# Antibody substitutions against a bacterial HIT domain-containing protein

Target, a bacterial HIT domain-containing protein: MSGGNCPFCDLSLMEGQEIVLENSFCRFLMMPQEVLKGSGVIVPIEHRETVFELTPEEWRATQDLLTEAKSLLDREFSPDGYNIGWNAGGTGGQHIPHTHLHVIPRFADEPYAGKGIRHWLKSPDNRRPDSENKLN

Starting antibody Fv, with heavy and light chains each numbered sequentially: VH: EVQLVESGGGLVQPGGSLRLSCAASGFTDRNYHMHWVRQAPGKGLEWVAKIHMKTGVGYYADSVKGRFTISADTSKNTAYLQMNSLRAEDTAVYYCSRERKLGRWFSLAYWGQGTLVTVSS VL: DIQMTQSPSSLSASVGDRVTITCRASQDIMDGLAWYQQKPGKAPKLLIYSADNLQSGVPSRFSGSRSGTDFTLTISSLQPEDFATYYCQQNFEYYSSTFGQGTKVEIK

In silico complex, binder last:
Amino acid sequence: MSGGNCPFCDLSLMEGQEIVLENSFCRFLMMPQEVLKGSGVIVPIEHRETVFELTPEEWRATQDLLTEAKSLLDREFSPDGYNIGWNAGGTGGQHIPHTHLHVIPRFADEPYAGKGIRHWLKSPDNRRPDSENKLN
Amino acid sequence: EVQLVESGGGLVQPGGSLRLSCAASGFTDRNYHMHWVRQAPGKGLEWVAKIHMKTGVGYYADSVKGRFTISADTSKNTAYLQMNSLRAEDTAVYYCSRERKLGRWFSLAYWGQGTLVTVSS
Amino acid sequence: DIQMTQSPSSLSASVGDRVTITCRASQDIMDGLAWYQQKPGKAPKLLIYSADNLQSGVPSRFSGSRSGTDFTLTISSLQPEDFATYYCQQNFEYYSSTFGQGTKVEIK
Repeated sequence: MSGGNCPFCDLSLMEGQEIVLENSFCRFLMMPQEVLKGSGVIVPIEHRETVFELTPEEWRATQDLLTEAKSLLDREFSPDGYNIGWNAGGTGGQHIPHTHLHVIPRFADEPYAGKGIRHWLKSPDNRRPDSENKLN
Repeated sequence: EVQLVESGGGLVQPGGSLRLSCAASGFTDRNYHMHWVRQAPGKGLEWVAKIHMKTGVGYYADSVKGRFTISADTSKNTAYLQMNSLRAEDTAVYYCSRERKLGRWFSLAYWGQGTLVTVSS
Repeated sequence: DIQMTQSPSSLSASVGDRVTITCRASQDIMDGLAWYQQKPGKAPKLLIYSADNLQSGVPSRFSGSRSGTDFTLTISSLQPEDFATYYCQQNFEYYSSTFGQGTKVEIK
């Protein structure tokens, strides 16, 4: 049931983390934040390292909990949009090897409003060596 | 202690409407579903609907979908069942029940005493 | 919709008898099944959750078991207060739930 030093298996390892919603297979967890307020993660209760290891039951439970999380976040924060996604593997930016779906409310008054998850990855500075031409 | 009190039952003509209430007390957490379960006279239990008391998301049995609407007032810890287009087969005692997570699953651990709805000419 | 087929619909037994009630799910529900007892004029009472776990305060003469999609409630030695109607319920589905038709246990 737990993954040793995993803060999503042993919730006491990360102070301030709350179970906001829970169903049979998943939890919606939040911590207080100022920049991305209202942000949280949906995680399977069982330890799965990446999104590709979710069972059919865990996939369905993730979808169900996302629906309920959106309803809650809409009421509590009235966001103008959302970013929703997984990082999978270290190269994809996953730092905790227990898969977690980011649920990030966005607000029209953010300085970066309208910038999506691909915006920063598309920087010319992110070009792979020897795979790009020099005309950028 | 957890207490659930249903109200709003009564006699109504076919095609009519009725609104049931389920007031909950004895706990402060709203991270659960409140359920409605009905029982026609001399018959078994039939699950009707549930609503998450924190999120307001509701779910319905096919037999009532489109005619019944479940809602919640989270400030009063109260769930409601708006019943429209009532039919004779909707005649039943209506129970509210609070679920509890026991192991992996959510079981109906707390029950009210029920309120009788009679749909008759 | 997951259908729960409960049998028998009724049975007669004497105090002290071993009573067995069965419930079959129309598809795999893992152990997502609960058992309830209902006495006349009263609300149902949860007896067993997760197929085989006794709810707090339920006498140990009650037990549950599972074999695939077949579930069994057993009363090892029937007592006078056990004459009631018993229901199974699948709570495996997130957005719906289904009760069996019930089994009335009557005094012989």

All structures and binding outcomes here are computed predictions, not measurements.

## Arginine in place of heavy Asn31, phenylalanine in place of light Tyr94

Is this variant predicted to bind more tightly or more loosely than the starting design, our first incumbent?

Result: Far more loosely. Heavy Asn31 originally hydrogen-bonds to the backbone of target Val20, while light Tyr94 touches target Asn23 and Asp64 and hydrogen-bonds to Glu68. The variant cannot be placed reliably, and either substitution could be responsible.

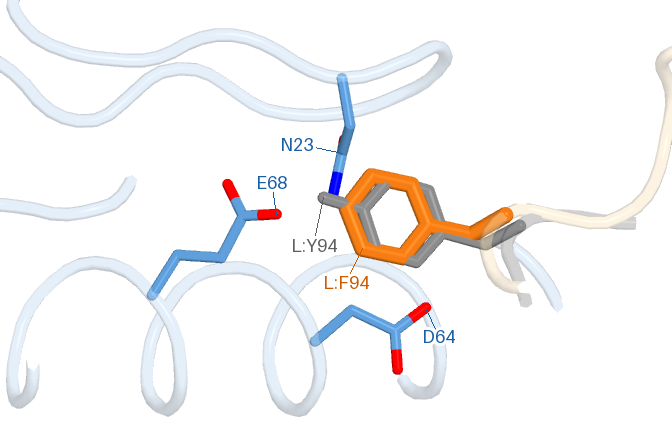
Phenylalanine (new, orange) in place of light Tyr94 (old, gray), with target Asn23, Asp64 and Glu68 (blue). Only one of the repeated predictions is pictured each time, with dashes for its possible hydrogen bonds; the discussion ignores those that don't recur across predictions.

## Isoleucine in place of heavy Phe106, leucine in place of light Tyr94

After these substitutions, is the antibody expected to bind more or less avidly?

Result: Much less avidly, it seems. Both original rings rest against target Asn23. Branched aliphatic side chains may fit there poorly, but no dependable complex emerges to show which change matters.

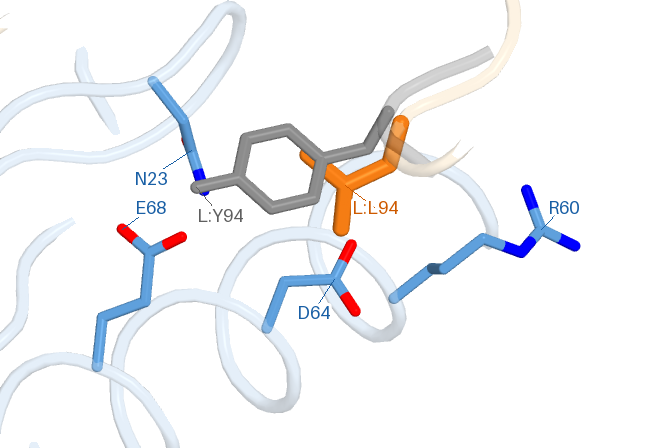
Leucine in place of light Tyr94, overlaid on the incumbent's pose near target Asn23, Asp64 and Glu68.

## Arginine in place of light Tyr95

Does this substitution leave predicted binding unchanged?

Result: No, it drops sharply. Light Tyr95 lies against target Arg60. The variant finds no convincing position, plausibly because the two arginines repel each other.

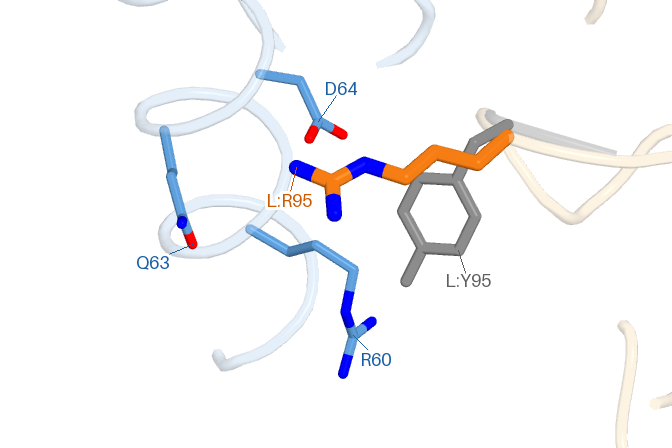
Arginine in place of light Tyr95, overlaid on the incumbent's pose near target Arg60, Gln63 and Asp64.

## Glutamine in place of heavy Thr55, phenylalanine in place of heavy Arg104

Is this variant modelled as affinity-enhancing, affinity-reducing or neutral?

Result: Strongly affinity-reducing. Heavy Thr55 sits against target Leu21 and Glu68. Heavy Arg104 hydrogen-bonds to target Ser24, touches Phe25 and forms a salt bridge with Glu46. Phenylalanine cannot supply that charge, although with two changes and no reliable structure, the cause stays uncertain.

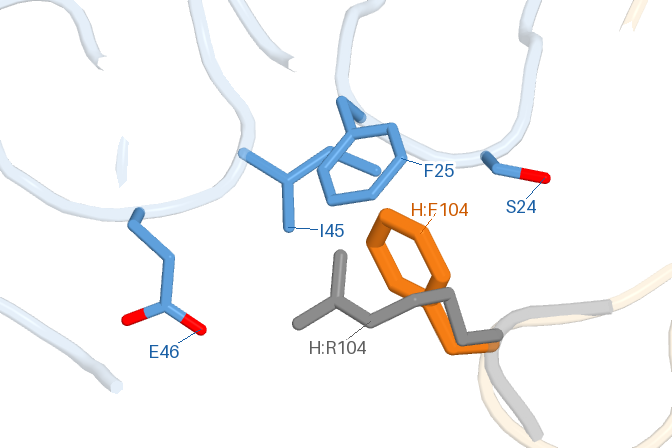
Phenylalanine in place of heavy Arg104, overlaid on the incumbent's pose near target Ser24, Phe25 and Glu46.

## Tyrosine in place of heavy Lys54, proline in place of light Tyr94

For predicted binding, is this variant an upgrade or a downgrade?

Result: An upgrade, and it becomes the incumbent. Heavy Tyr54 keeps lysine's contact with target Leu72 and its backbone hydrogen bond to Arg75, but loses the bond to Val20. Light Pro94 gives up tyrosine's contacts and meets target Phe25 and Ala61 instead.

Elsewhere, heavy Val57 and Tyr59 gain contact with target Thr67 and Asp64 respectively, other hydrogen bonds disappear, and heavy Lys101 approaches the like-charged target Arg27. Better packing may outweigh these costs, though neither substitution can take sole credit.

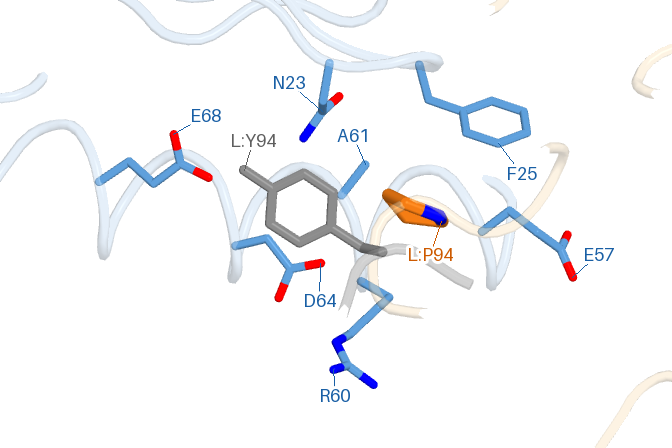
Proline in place of light Tyr94, with target Asn23, Phe25, Ala61, Asp64 and Glu68.

## Valine in place of heavy Thr55

How is this variant expected to bind compared with the incumbent?

Result: More tightly, so valine is carried forward. It retains threonine's contact with target Glu68 and the backbone hydrogen bond to Ser71, while trading packing against Leu21 for Ser71 and Leu72. Valine has threonine's shape with a methyl replacing the hydroxyl, which probably suits this partly nonpolar stretch of helix.

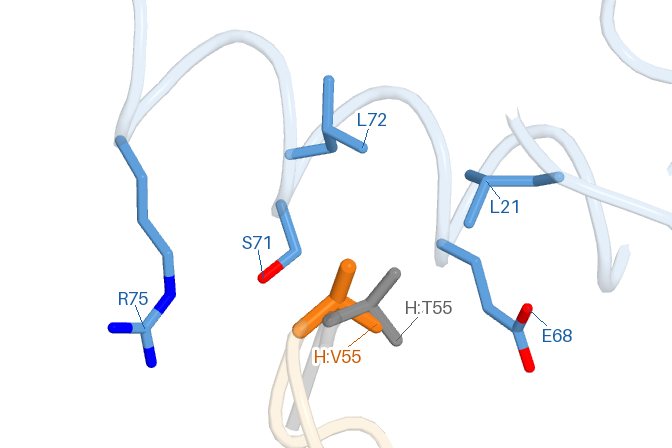
Valine in place of heavy Thr55, with target Leu21, Glu68, Ser71 and Leu72.

## Isoleucine in place of light Phe92

Is the predicted grip on the target tighter or looser than the incumbent's?

Result: Far looser. Light Phe92 rests against target Phe25 and Glu57, whereas isoleucine makes no consistent contact. The antibody shifts, separating heavy Phe106 from target Glu22 and light Pro94 from target Phe25. The ring seems to help seat the wider interface.

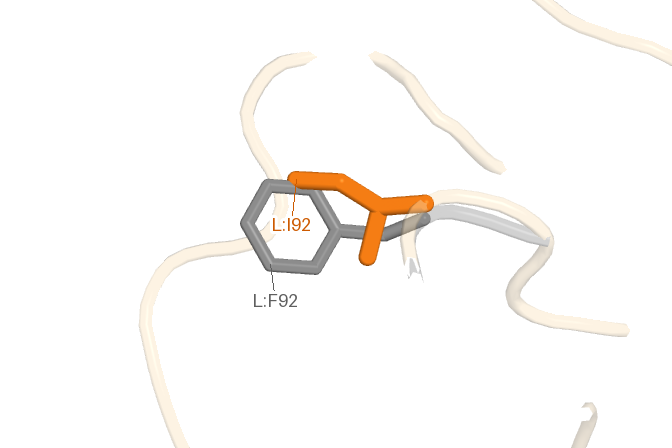
Isoleucine in place of light Phe92, with the incumbent overlaid on the new pose and no target residue near enough to draw.

## Methionine in place of heavy Asn31, lysine in place of heavy Tyr59

With these changes, does the modelled antibody bind more or less avidly?

Result: Much less avidly, apparently. Heavy Asn31 bonds to the target's Val20 backbone, and heavy Tyr59 touches target Asp64 and hydrogen-bonds to Glu68. Lysine might seem suited to those acids, yet the pair yields no trustworthy complex. Any charge attraction presumably fails to repay the lost contacts.

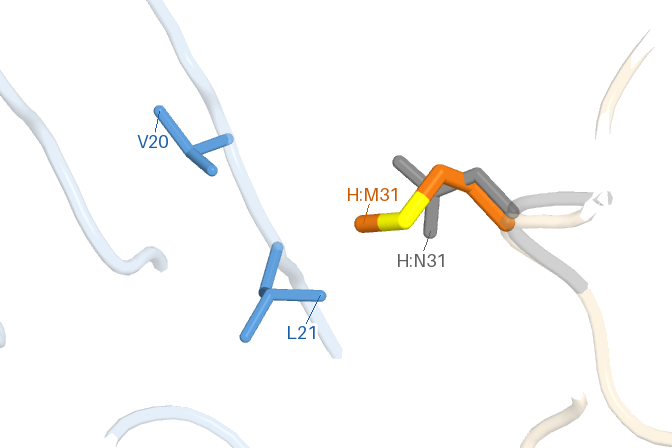
Methionine in place of heavy Asn31, overlaid on the incumbent's pose near target Val20 and Leu21.

## Tyrosine in place of heavy Trp105, threonine in place of light Pro94

Do these substitutions leave computed binding unchanged?

Result: No, it goes up, and both join the incumbent. Heavy Tyr105 keeps tryptophan's contact with target Ser24 but loses Phe25. Light Thr94 also leaves target Phe25, stays against Ala61, reaches Asn23 and hydrogen-bonds to Asp64. Meanwhile, light Met30 settles against target Phe25, and heavy Arg104 against target Ser24.

Threonine's hydroxyl is a natural partner for a carboxylate and may explain the gain, but its effect is not isolated.

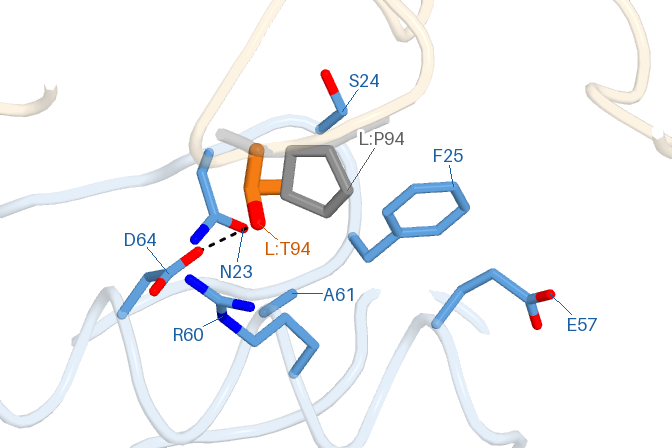
Threonine in place of light Pro94, with target Asn23, Phe25, Ala61 and Asp64.

## Phenylalanine in place of heavy Tyr54, tryptophan in place of heavy Tyr59

Does the prediction class this variant as affinity-enhancing, affinity-reducing or neutral?

Result: Severely affinity-reducing. In the incumbent, heavy Tyr54 now hydrogen-bonds to target Glu76, and heavy Tyr59 to target Glu68. Both replacements are aromatic but lack the hydroxyl, and the variant has no reliable placement. This suggests that a ring alone is insufficient at one or both sites, though tryptophan's bulk could also interfere.

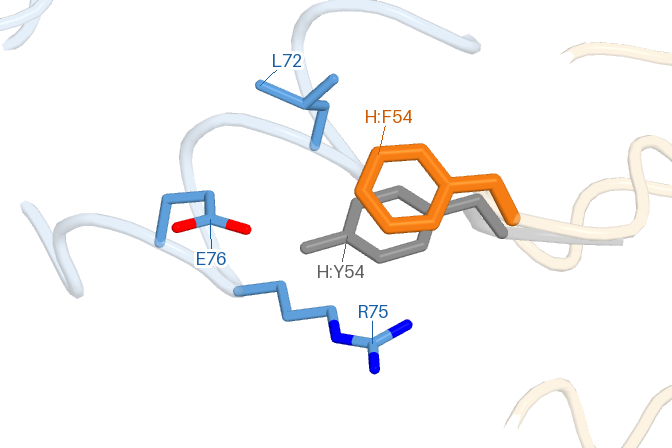
Phenylalanine in place of heavy Tyr54, overlaid on the incumbent's pose near target Leu72, Arg75 and Glu76.

## Glycine in place of heavy Tyr54, phenylalanine in place of light Thr94

Is this pair an upgrade or a downgrade for expected binding?

Result: A large downgrade. Glycine removes the ring lying against target Leu72 and Arg75, while phenylalanine adds bulk and cannot reproduce threonine's bond to target Asp64. Either could explain why no credible complex is predicted.

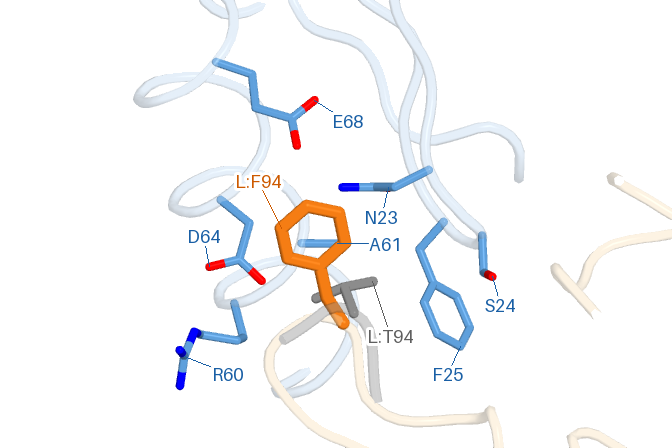
Phenylalanine in place of light Thr94, overlaid on the incumbent's pose near target Asn23, Ala61 and Asp64.

## Serine in place of light Tyr95

How does this variant's modelled binding compare with the incumbent's?

Result: It is about the same, and the incumbent keeps tyrosine. Serine exchanges packing against target Arg60 for a hydrogen bond to it, and its backbone bonds to target Asp64. These polar contacts appear to compensate for the ring, so arginine's earlier setback more likely reflects its charge or length.

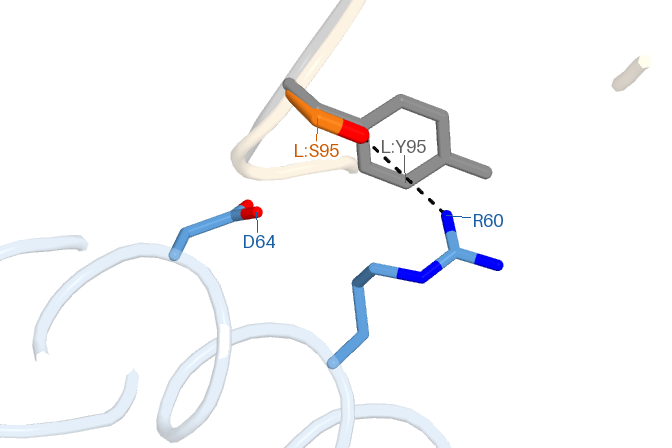
Serine in place of light Tyr95, with target Arg60 and Asp64.

## Leucine in place of heavy Asn31, methionine in place of heavy His33

Should we expect tighter or looser binding from this variant?

Result: Far looser, by prediction. Leucine loses the hydrogen bond to the target's Val20 backbone and only grazes Ile19 through Glu22. Methionine merely brushes target Glu68, to which histidine hydrogen-bonds, and heavy His52 also loses touch with that glutamate. Nonpolar side chains seem a poor match for at least one of these polar partners.

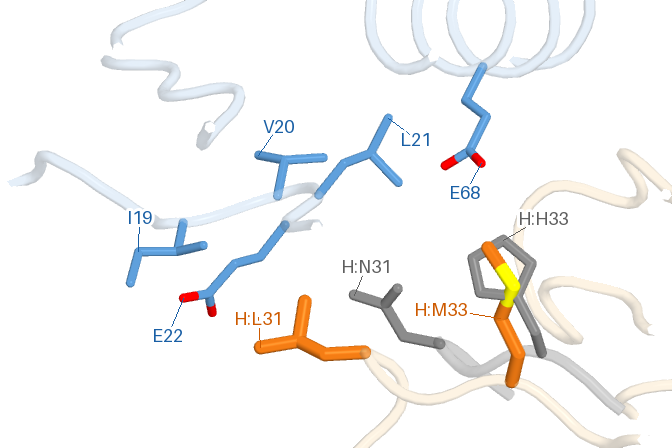
Leucine in place of heavy Asn31 and methionine in place of heavy His33, with target Ile19 through Glu22 and Glu68.

## Asparagine in place of heavy Val55

After this substitution, is the antibody predicted to bind more or less avidly?

Result: Much less avidly, it seems. Valine nestles against target Glu68, Ser71 and Leu72, whereas asparagine leaves the complex uncertain. The site probably prefers a compact, beta-branched, nonpolar side chain, consistent with valine beating threonine and with the poor showing of the glutamine-containing pair.

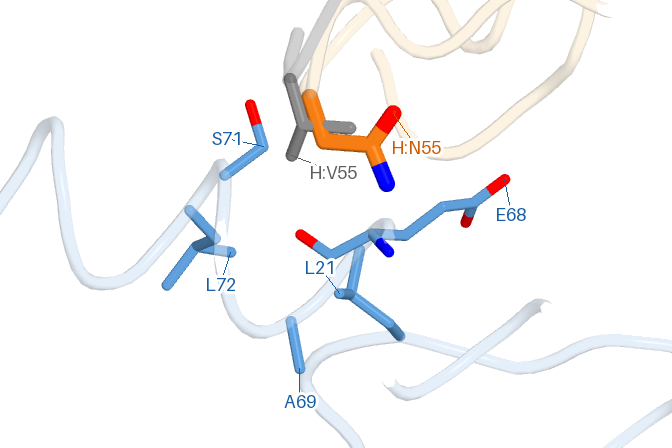
Asparagine in place of heavy Val55, overlaid on the incumbent's pose near target Glu68, Ser71 and Leu72.

## The final design and what the target favors

The best design carries heavy Tyr54, Val55 and Tyr105 with light Thr94, and is predicted to bind far better than the start.

Final sequence: VH: EVQLVESGGGLVQPGGSLRLSCAASGFTDRNYHMHWVRQAPGKGLEWVAKIHMYVGVGYYADSVKGRFTISADTSKNTAYLQMNSLRAEDTAVYYCSRERKLGRYFSLAYWGQGTLVTVSS VL: DIQMTQSPSSLSASVGDRVTITCRASQDIMDGLAWYQQKPGKAPKLLIYSADNLQSGVPSRFSGSRSGTDFTLTISSLQPEDFATYYCQQNFETYSSTFGQGTKVEIK

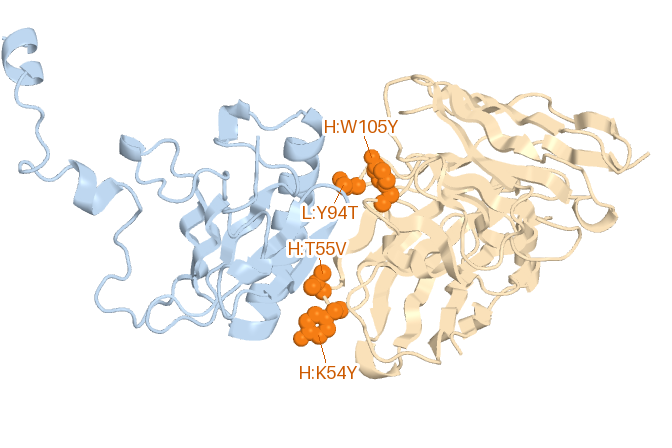
The final complex, with the target pale blue, the antibody pale orange and side chains that differ from the start as orange spheres.

Along the target's helical face, the predictions favor hydrogen-bond donors for the acids: light Thr94 for target Asp64, heavy His33 and Tyr59 for target Glu68, and heavy Tyr54 for target Glu76. Around target residues 20 to 25, they retain heavy Asn31 for the backbone bond and the rings of heavy Tyr105 and Phe106 for packing, with heavy Lys101 and Arg104 forming salt bridges to target Glu22 and Glu46. These assignments rest on modelled contacts and paired substitutions.

Single substitutions give firmer guidance. The predictions favor compact, nonpolar valine at heavy 55, an aromatic ring at light 92 against target Phe25, and either tyrosine or serine at light 95. They disfavor an amide at heavy 55 and a positive charge beside target Arg60. Less certainly, they also disfavor large hydrophobic residues at light 94 and removing the polar groups at heavy 31, 33, 54, 59 and 104.